# Substitutions in a minibinder against a DUF1653 protein

The target was the DUF1653 domain-containing protein from Succinivibrio.

Target sequence: MTRPEPLNGEIFKHFKNNYYHIICVGHHSETEERMVVYERISKDDYLKDGSVIPVMEPCIRPLEMFMSEVDHQKYPDVEQKYRFERI

Starting minibinder: GKYVRLPVSSDDFDEVKAFFKSEIRRLIREGKVENGSDYEDVMYDHEEALVEYFSKKLKKEYPGASESDLEFTVLRMIDRAFREALRELQ

In silico complex, binder last:
Amino acid sequence: MTRPEPLNGEIFKHFKNNYYHIICVGHHSETEERMVVYERISKDDYLKDGSVIPVMEPCIRPLEMFMSEVDHQKYPDVEQKYRFERI
Amino acid sequence: GKYVRLPVSSDDFDEVKAFFKSEIRRLIREGKVENGSDYEDVMYDHEEALVEYFSKKLKKEYPGASESDLEFTVLRMIDRAFREALRELQ
């Protein structure tokens, strides 16, 4: 079964334990590639009261790359299967 | 916003950018780049150490600054320096 795509407003944890807020999923108008727009947020503020406080500029990358698995040969001590996991 | 962005020196910015350029060049030289995640891993792998180092340095310049403002400032500096390093190496 395919992983559910990110939805607007969801929070994901990167395998380095940073938190990211999903702004939207769309497509590149010229290539039709599916793209996700997301932003790094303050982990401490989110854990304290659910506040979504951006700390970096938004990032845009191919959805397939956002949804990809951790390279466990490169990071053998990481237990997380996916580079970003929904929380 | 919630956080105050403190001024950072161009020397600090250039130091971080030069660090990332050196690391990215090494990755390319070693044949370790398959996709954009390999570049972003450079930033992810070094972020904690860079934040620790530059937060301490900025605390000396802004002794009244909160830990959150220092971290916010450094994270934004690191992100912009990394992106600029990538653009310049293209």

All structures and binding effects were predicted by computer, and none was measured.

## Step 1: Tyr3→Leu + Glu47→Asn

Under Tyr3→Leu + Glu47→Asn, the predicted interface became much weaker. Binder Tyr3, in a loop, had hydrogen-bonded to target Ser42 and Asp45 and rested against Ile53 and Val55. Leucine, with no hydroxyl, merely grazed the latter pair. Two salt bridges also disappeared, from binder Glu47 in helix 2 to target Arg40 and from binder Lys2 to target Asp45. The starting design remained the parent sequence.

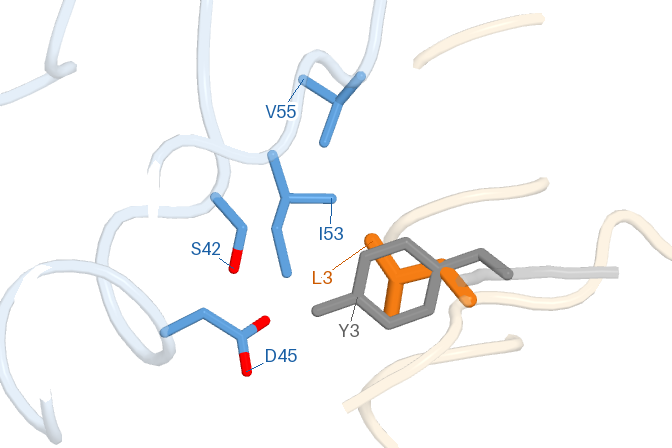
Tyr3→Leu is shown with the old side chain in gray, the new one in orange, and target Ser42, Asp45, Ile53 and Val55 in blue. Throughout, dashed lines are the polar contacts of just the one model drawn; a bond that most other predictions lack is treated as absent in the text.

## Step 2: Glu40→Asp + Tyr53→Lys + Phe72→Tyr

For predicted binding, Glu40→Asp + Tyr53→Lys + Phe72→Tyr made little difference. In binder helix 2, Asp40 formed a salt bridge with target Arg61, which glutamate had only brushed, while position 53 made no lasting contact either way. In helix 3, Tyr72 lay against target Val55 just as phenylalanine had. The parent sequence was retained.

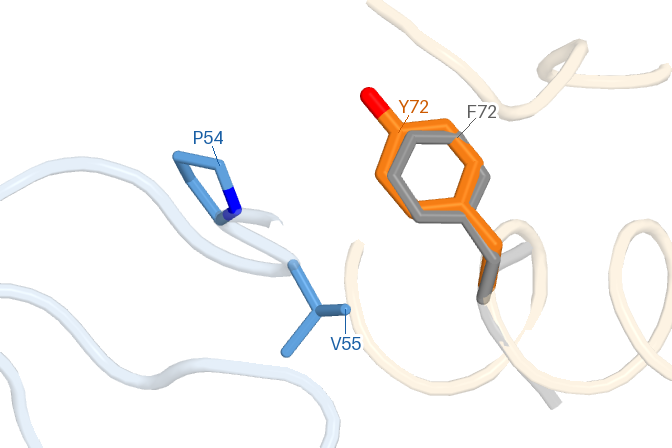
Phe72→Tyr appears beside target Pro54 and Val55.

## Step 3: Glu47→Lys + Phe72→Leu + Asp79→Asn

The variant Glu47→Lys + Phe72→Leu + Asp79→Asn had far lower predicted affinity than the parent sequence and was dropped. Binder Glu47 had paired with target Arg40, while Phe72 and Asp79 in helix 3 had leaned on target Val55 and Met56. Lysine might have repelled the arginine, but the variant could not be placed reliably on the target, so that remained a guess.

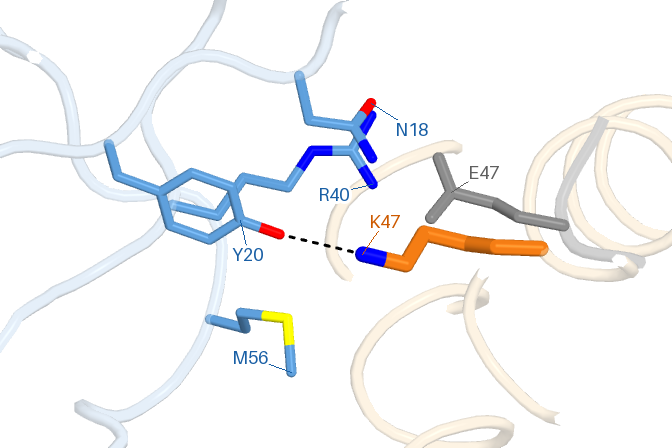
Glu47→Lys is drawn with target Asn18, Tyr20, Arg40 and Met56.

## Step 4: Glu47→Asn

On its own, Glu47→Asn destabilized the modelled complex. The shorter, neutral side chain scarcely reached target Arg40, and the salt bridge vanished. New hydrogen bonds, from binder Tyr44 to target Tyr20 and from binder Arg76 to the backbone of target Val55, apparently could not compensate. Glutamate stayed.

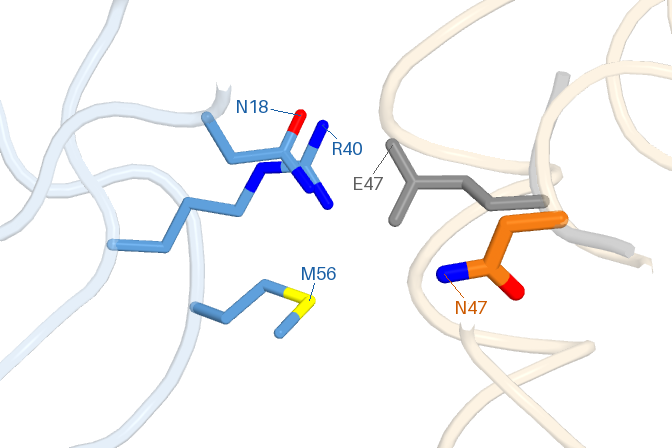
Glu47→Asn is seen near target Asn18, Arg40 and Met56.

## Step 5: Leu75→Met

For the binder carrying Leu75→Met, predicted association was on par with the parent sequence. Leucine, in helix 3, had nestled against target Met56, and methionine reached Val55 as well. Another hydrophobic side chain thus seemed acceptable here, but the extra contact brought no clear gain, and leucine was kept.

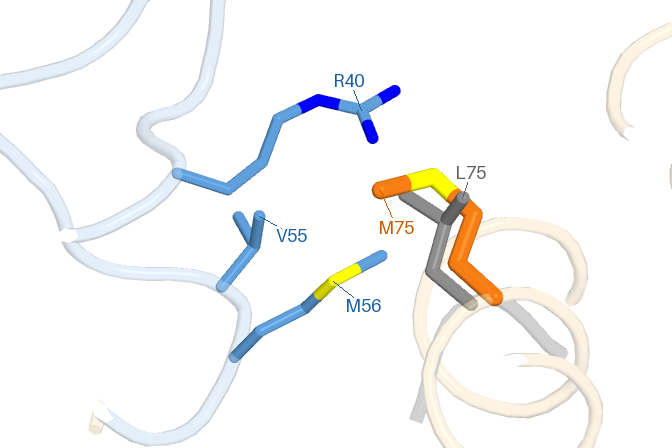
Leu75→Met is shown with target Arg40, Val55 and Met56.

## Step 6: Glu47→Asp + Leu75→Gln

Under Glu47→Asp + Leu75→Gln, the computed interface became weaker. Binder Asp47 kept the negative charge but lost the salt bridge to target Arg40, suggesting that reach mattered too. Binder Gln75 hydrogen-bonded to that arginine and still lay against target Met56. The two effects could not be separated, and neither substitution was kept.

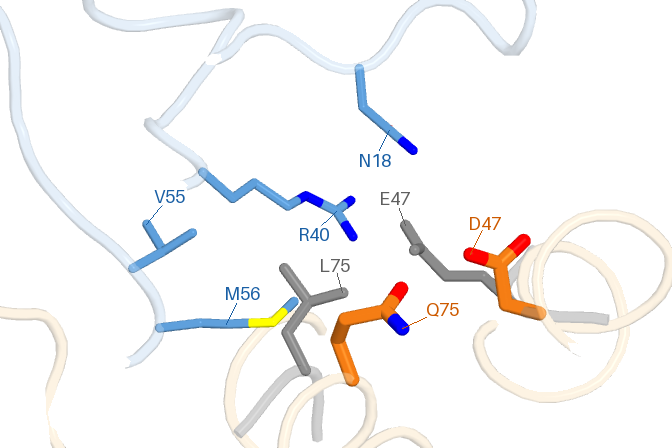
Leu75→Gln + Glu47→Asp appears with target Asn18, Arg40, Val55 and Met56.

## Step 7: Asn35→Asp + Met43→Lys

For predicted binding, Asn35→Asp + Met43→Lys was beneficial, and this variant became the parent sequence. Why? The contacts offered little explanation. Binder loop residue 35 touched target Met65 before and after, and position 43 in helix 2 had no steady partner, though binder Tyr44 gained a hydrogen bond to target Tyr20. Perhaps Asp35 suited the positively charged surface nearby, but neither substitution was tested alone.

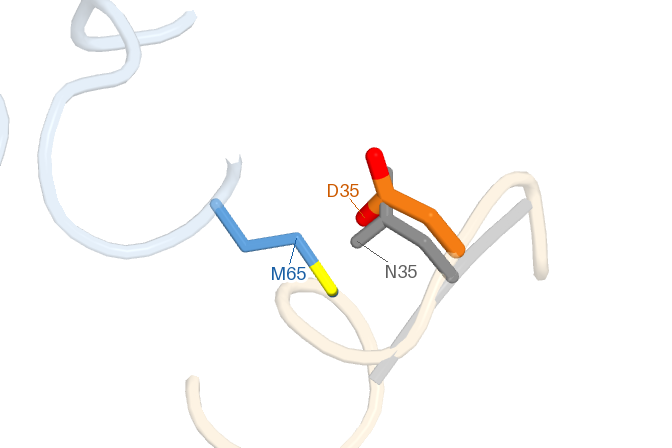
Asn35→Asp is drawn next to target Met65.

## Step 8: Ala49→Glu

The Ala49→Glu variant had a computed affinity similar to that of the parent sequence. Neither side chain at this helix 2 position engaged the target steadily, so the added charge presumably had nothing to pair with. Alanine remained.

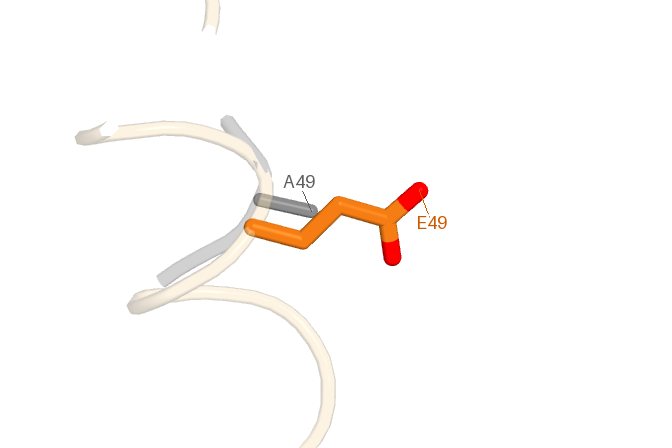
Ala49→Glu is shown with no target residue close enough to draw.

## Step 9: Leu75→Gln

Leu75→Gln by itself strongly destabilized the predicted complex and was discarded. Glutamine preserved the contact with target Met56 and even added a hydrogen bond to target Arg40, while binder Lys2 lost its salt bridge to target Asp45. Plausibly, stripping water from a polar amide at this hydrophobic patch cost more than the hydrogen bond repaid.

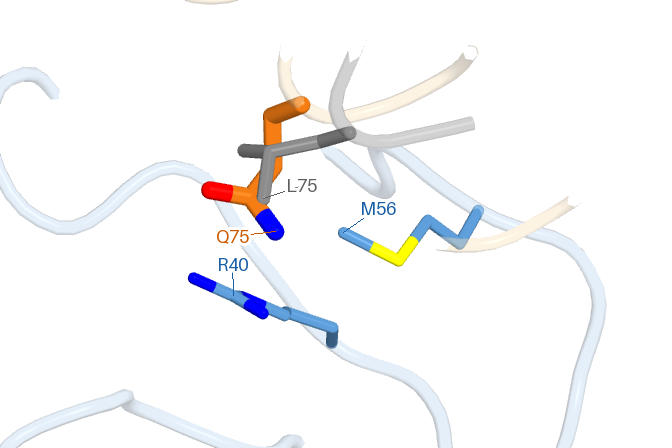
Leu75→Gln is seen beside target Arg40 and Met56.

## Step 10: Asp35→Val + Ser37→Gln + Asp41→Phe

With Asp35→Val + Ser37→Gln + Asp41→Phe, predicted association was heavily disfavored, and the parent sequence stood. Binder Asp35 had touched target Met65, and binder Ser37 had hydrogen-bonded to target Arg61. Asp41, in helix 2, had formed salt bridges with target Lys74 and Arg83 and a hydrogen bond with Tyr75. Phenylalanine could supply none of those bonds, making it a suspect, but no trustworthy arrangement of the complex emerged to check this.

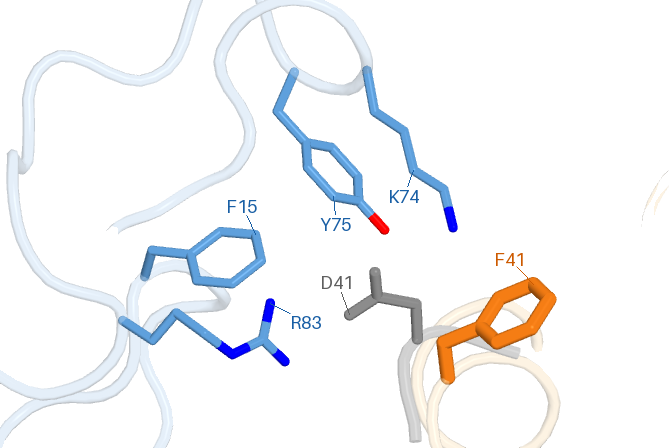
Asp41→Phe is drawn with target Phe15, Lys74, Tyr75 and Arg83.

## Step 11: Asp41→Glu

Under Asp41→Glu, the modelled interface became weaker. The longer acid still held target Tyr75, but traded its salt bridges with target Lys74 and Arg83 for one with Lys16. Binder Ser37 also let go of target Arg61, and binder Asp45 of target Tyr75. One extra methylene apparently unsettled the whole polar network, so aspartate stayed.

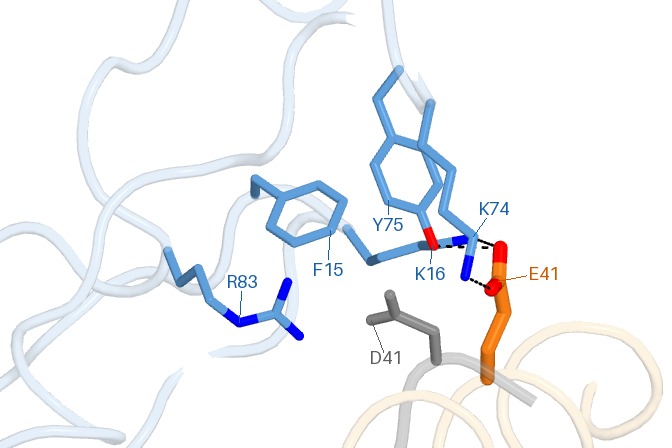
Asp41→Glu appears among target Lys16, Lys74, Tyr75 and Arg83.

## Step 12: Asp35→Glu + Glu40→Lys + Asp45→Glu

For computed binding, Asp35→Glu + Glu40→Lys + Asp45→Glu was harmful. In the parent sequence, binder Glu40 had formed a salt bridge with target Arg61, which lysine could not maintain. Binder position 45, also in helix 2, lost target Lys16 and Tyr75, and binder Glu35 only skimmed target Met65. The whole binder shifted, bringing its Glu34 near the like-charged target Asp71. No single cause stood out, and the variant was set aside.

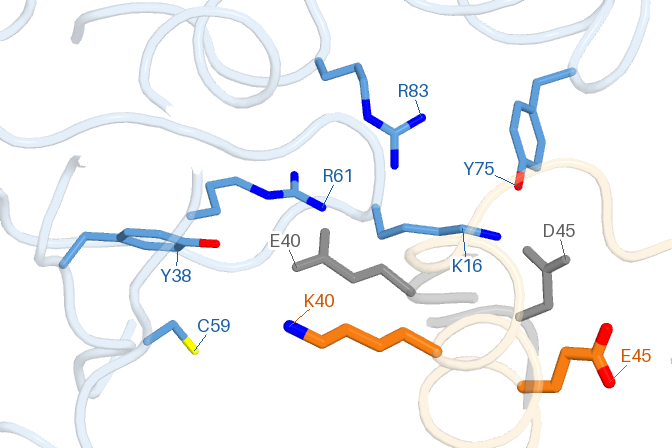
Asp45→Glu + Glu40→Lys is shown with target Lys16, Cys59, Arg61 and Tyr75.

## Step 13: Asp35→Glu + Asp45→Glu + Arg83→Glu

The variant Asp35→Glu + Asp45→Glu + Arg83→Glu had lower predicted affinity and was not adopted. This time binder Glu45 preserved the contacts with target Lys16 and Tyr75. However, binder Glu35 left target Met65, and the charge reversal at position 83 in helix 3 removed a salt bridge to target Glu57. Either loss might have contributed, as might binder Asp38 switching from target Lys74 to Arg61.

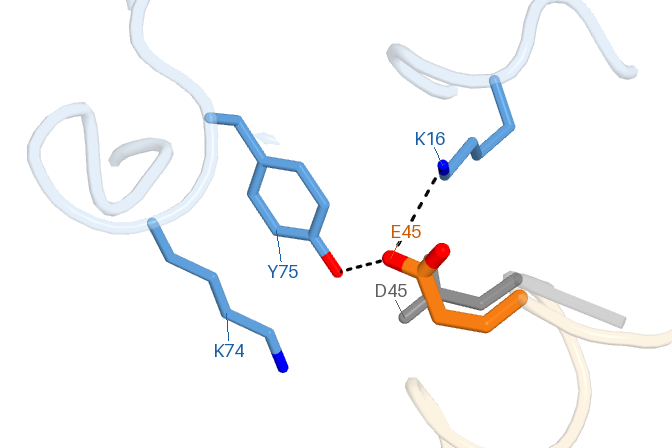
Asp45→Glu is drawn beside target Lys16, Lys74 and Tyr75.

## Step 14: Lys2→Tyr + Asp45→Glu

Lys2→Tyr + Asp45→Glu greatly destabilized the computed complex. Binder Lys2, in a loop, had paired with target Asp45 and lain along target Ile53, whereas the uncharged tyrosine found no stable partner. The binder's own residue 45 again lost target Lys16 and Tyr75. Releasing two separate attachment points probably explained the large drop, and the parent sequence was unchanged.

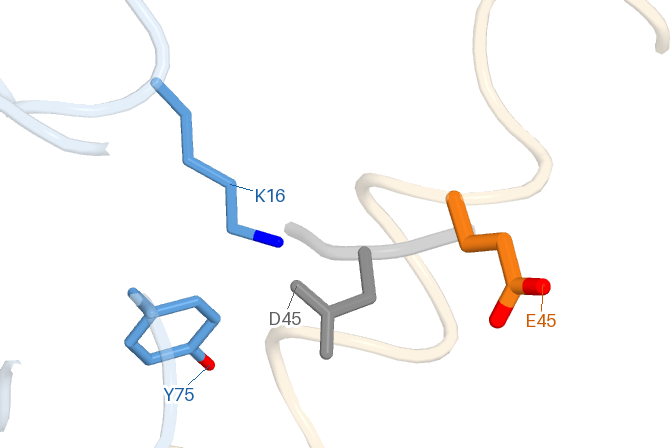
The binder's Asp45→Glu appears with target Lys16 and Tyr75.

## Step 15: Ser37→Asn

For the binder carrying Ser37→Asn, predicted association was favored over the parent sequence. Serine, in helix 2, had hydrogen-bonded only to target Arg61. Asparagine kept that bond, added others to target Ser68 and the Met65 backbone, and rested on target Arg83. Its amide, a donor and acceptor with more reach than a serine hydroxyl, seemed well matched to this polar site. The substitution was carried forward.

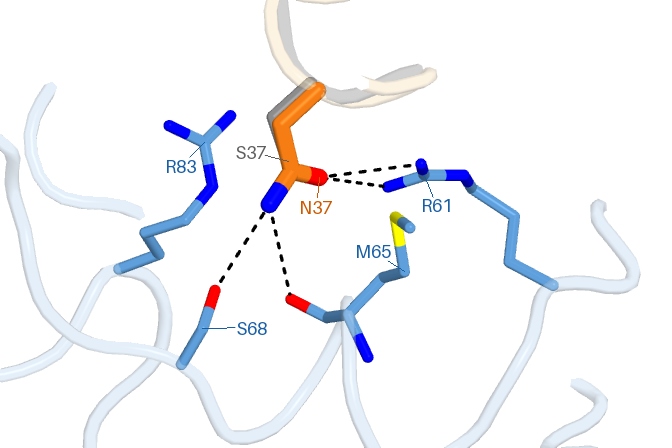
Ser37→Asn is shown among target Arg61, Met65, Ser68 and Arg83.

## Step 16: Leu27→Ile + Tyr44→Asp + Asp79→Phe

Under Leu27→Ile + Tyr44→Asp + Asp79→Phe, the predicted interface became stronger, and all three entered the parent sequence. Binder Asp44 hydrogen-bonded to target His14, which tyrosine had simply leaned against. Binder Phe79 offered target Met56 a nonpolar ring in place of an acid that had sat close to the like-charged target Glu57, and binder Arg83 regained its salt bridge to that glutamate. Position 27 in helix 1 had no steady target contact. Positions 44 and 79 were therefore the likelier contributors, though neither was isolated.

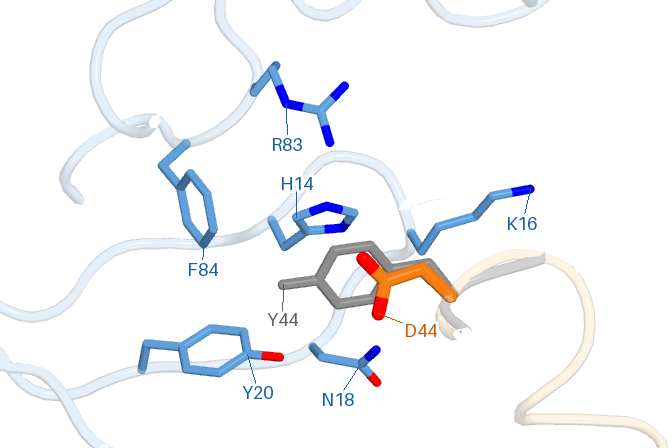
Tyr44→Asp is drawn with target His14, Lys16, Asn18 and Tyr20.

## Step 17: Tyr3→Asn + Glu47→Tyr

For predicted binding, Tyr3→Asn + Glu47→Tyr was very harmful, and the pair was rejected. Binder Tyr47 lay against target Asn18 and Arg40 and hydrogen-bonded to both, but the salt bridge was gone. Binder Asn3 lost tyrosine's hold on target Asp45 and Ile53, and binder Lys2 came away from the same residues. As in step 1, this suggested that Tyr3 had helped position its neighbor.

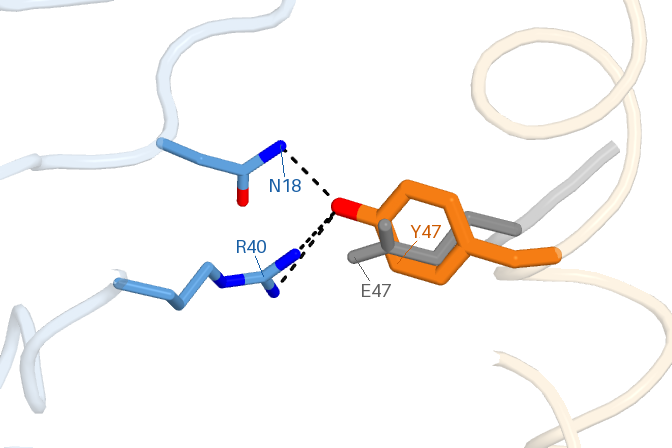
Glu47→Tyr appears beside target Asn18 and Arg40.

## The resulting design and the target's preferences

The best design came from step 16 and carried Leu27→Ile + Asn35→Asp + Ser37→Asn + Met43→Lys + Tyr44→Asp + Asp79→Phe. It was predicted to bind far better than the starting design, with a confidently modelled interface.

Final sequence: GKYVRLPVSSDDFDEVKAFFKSEIRRIIREGKVEDGNDYEDVKDDHEEALVEYFSKKLKKEYPGASESDLEFTVLRMIFRAFREALRELQ

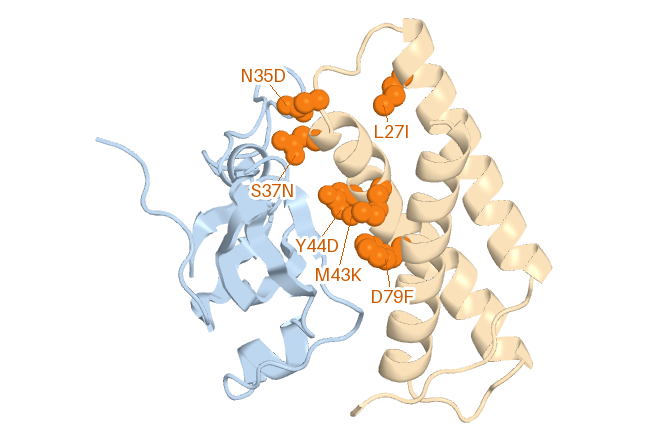
The whole final complex is shown with the target in pale blue, the binder in pale orange, and side chains that differ from the start as orange spheres.

So what did this target want? Along binder helix 2, the predictions favored acids of particular lengths facing basic residues: Asp38 at target Lys74, Asp41 at target Lys74 and Arg83, Asp45 at target Lys16, and Glu47 at target Arg40. They also favored a hydrogen-bonding amide at binder position 37, the only gain traced to a single substitution. Binder Asp35 and Asp44 earned their places only in combinations.

On helix 3, the favored design set hydrophobic Phe72, Leu75 and Phe79 against target Val55 and Met56, with binder Arg83 pairing with target Glu57. Near the binder's N-terminus, it kept a positive Lys2 and an aromatic, hydrogen-bonding Tyr3 against target Asp45 and Ile53.

The predictions argued most directly against lengthening binder Asp41, swapping Glu47 for a short neutral amide, or replacing Leu75 with polar glutamine. Combinations that altered binder Lys2, Tyr3 or Asp45 also fared poorly. An added contact did not guarantee better predicted binding, and the favored variants improved the fit while preserving the main salt bridges and the hydrophobic patch.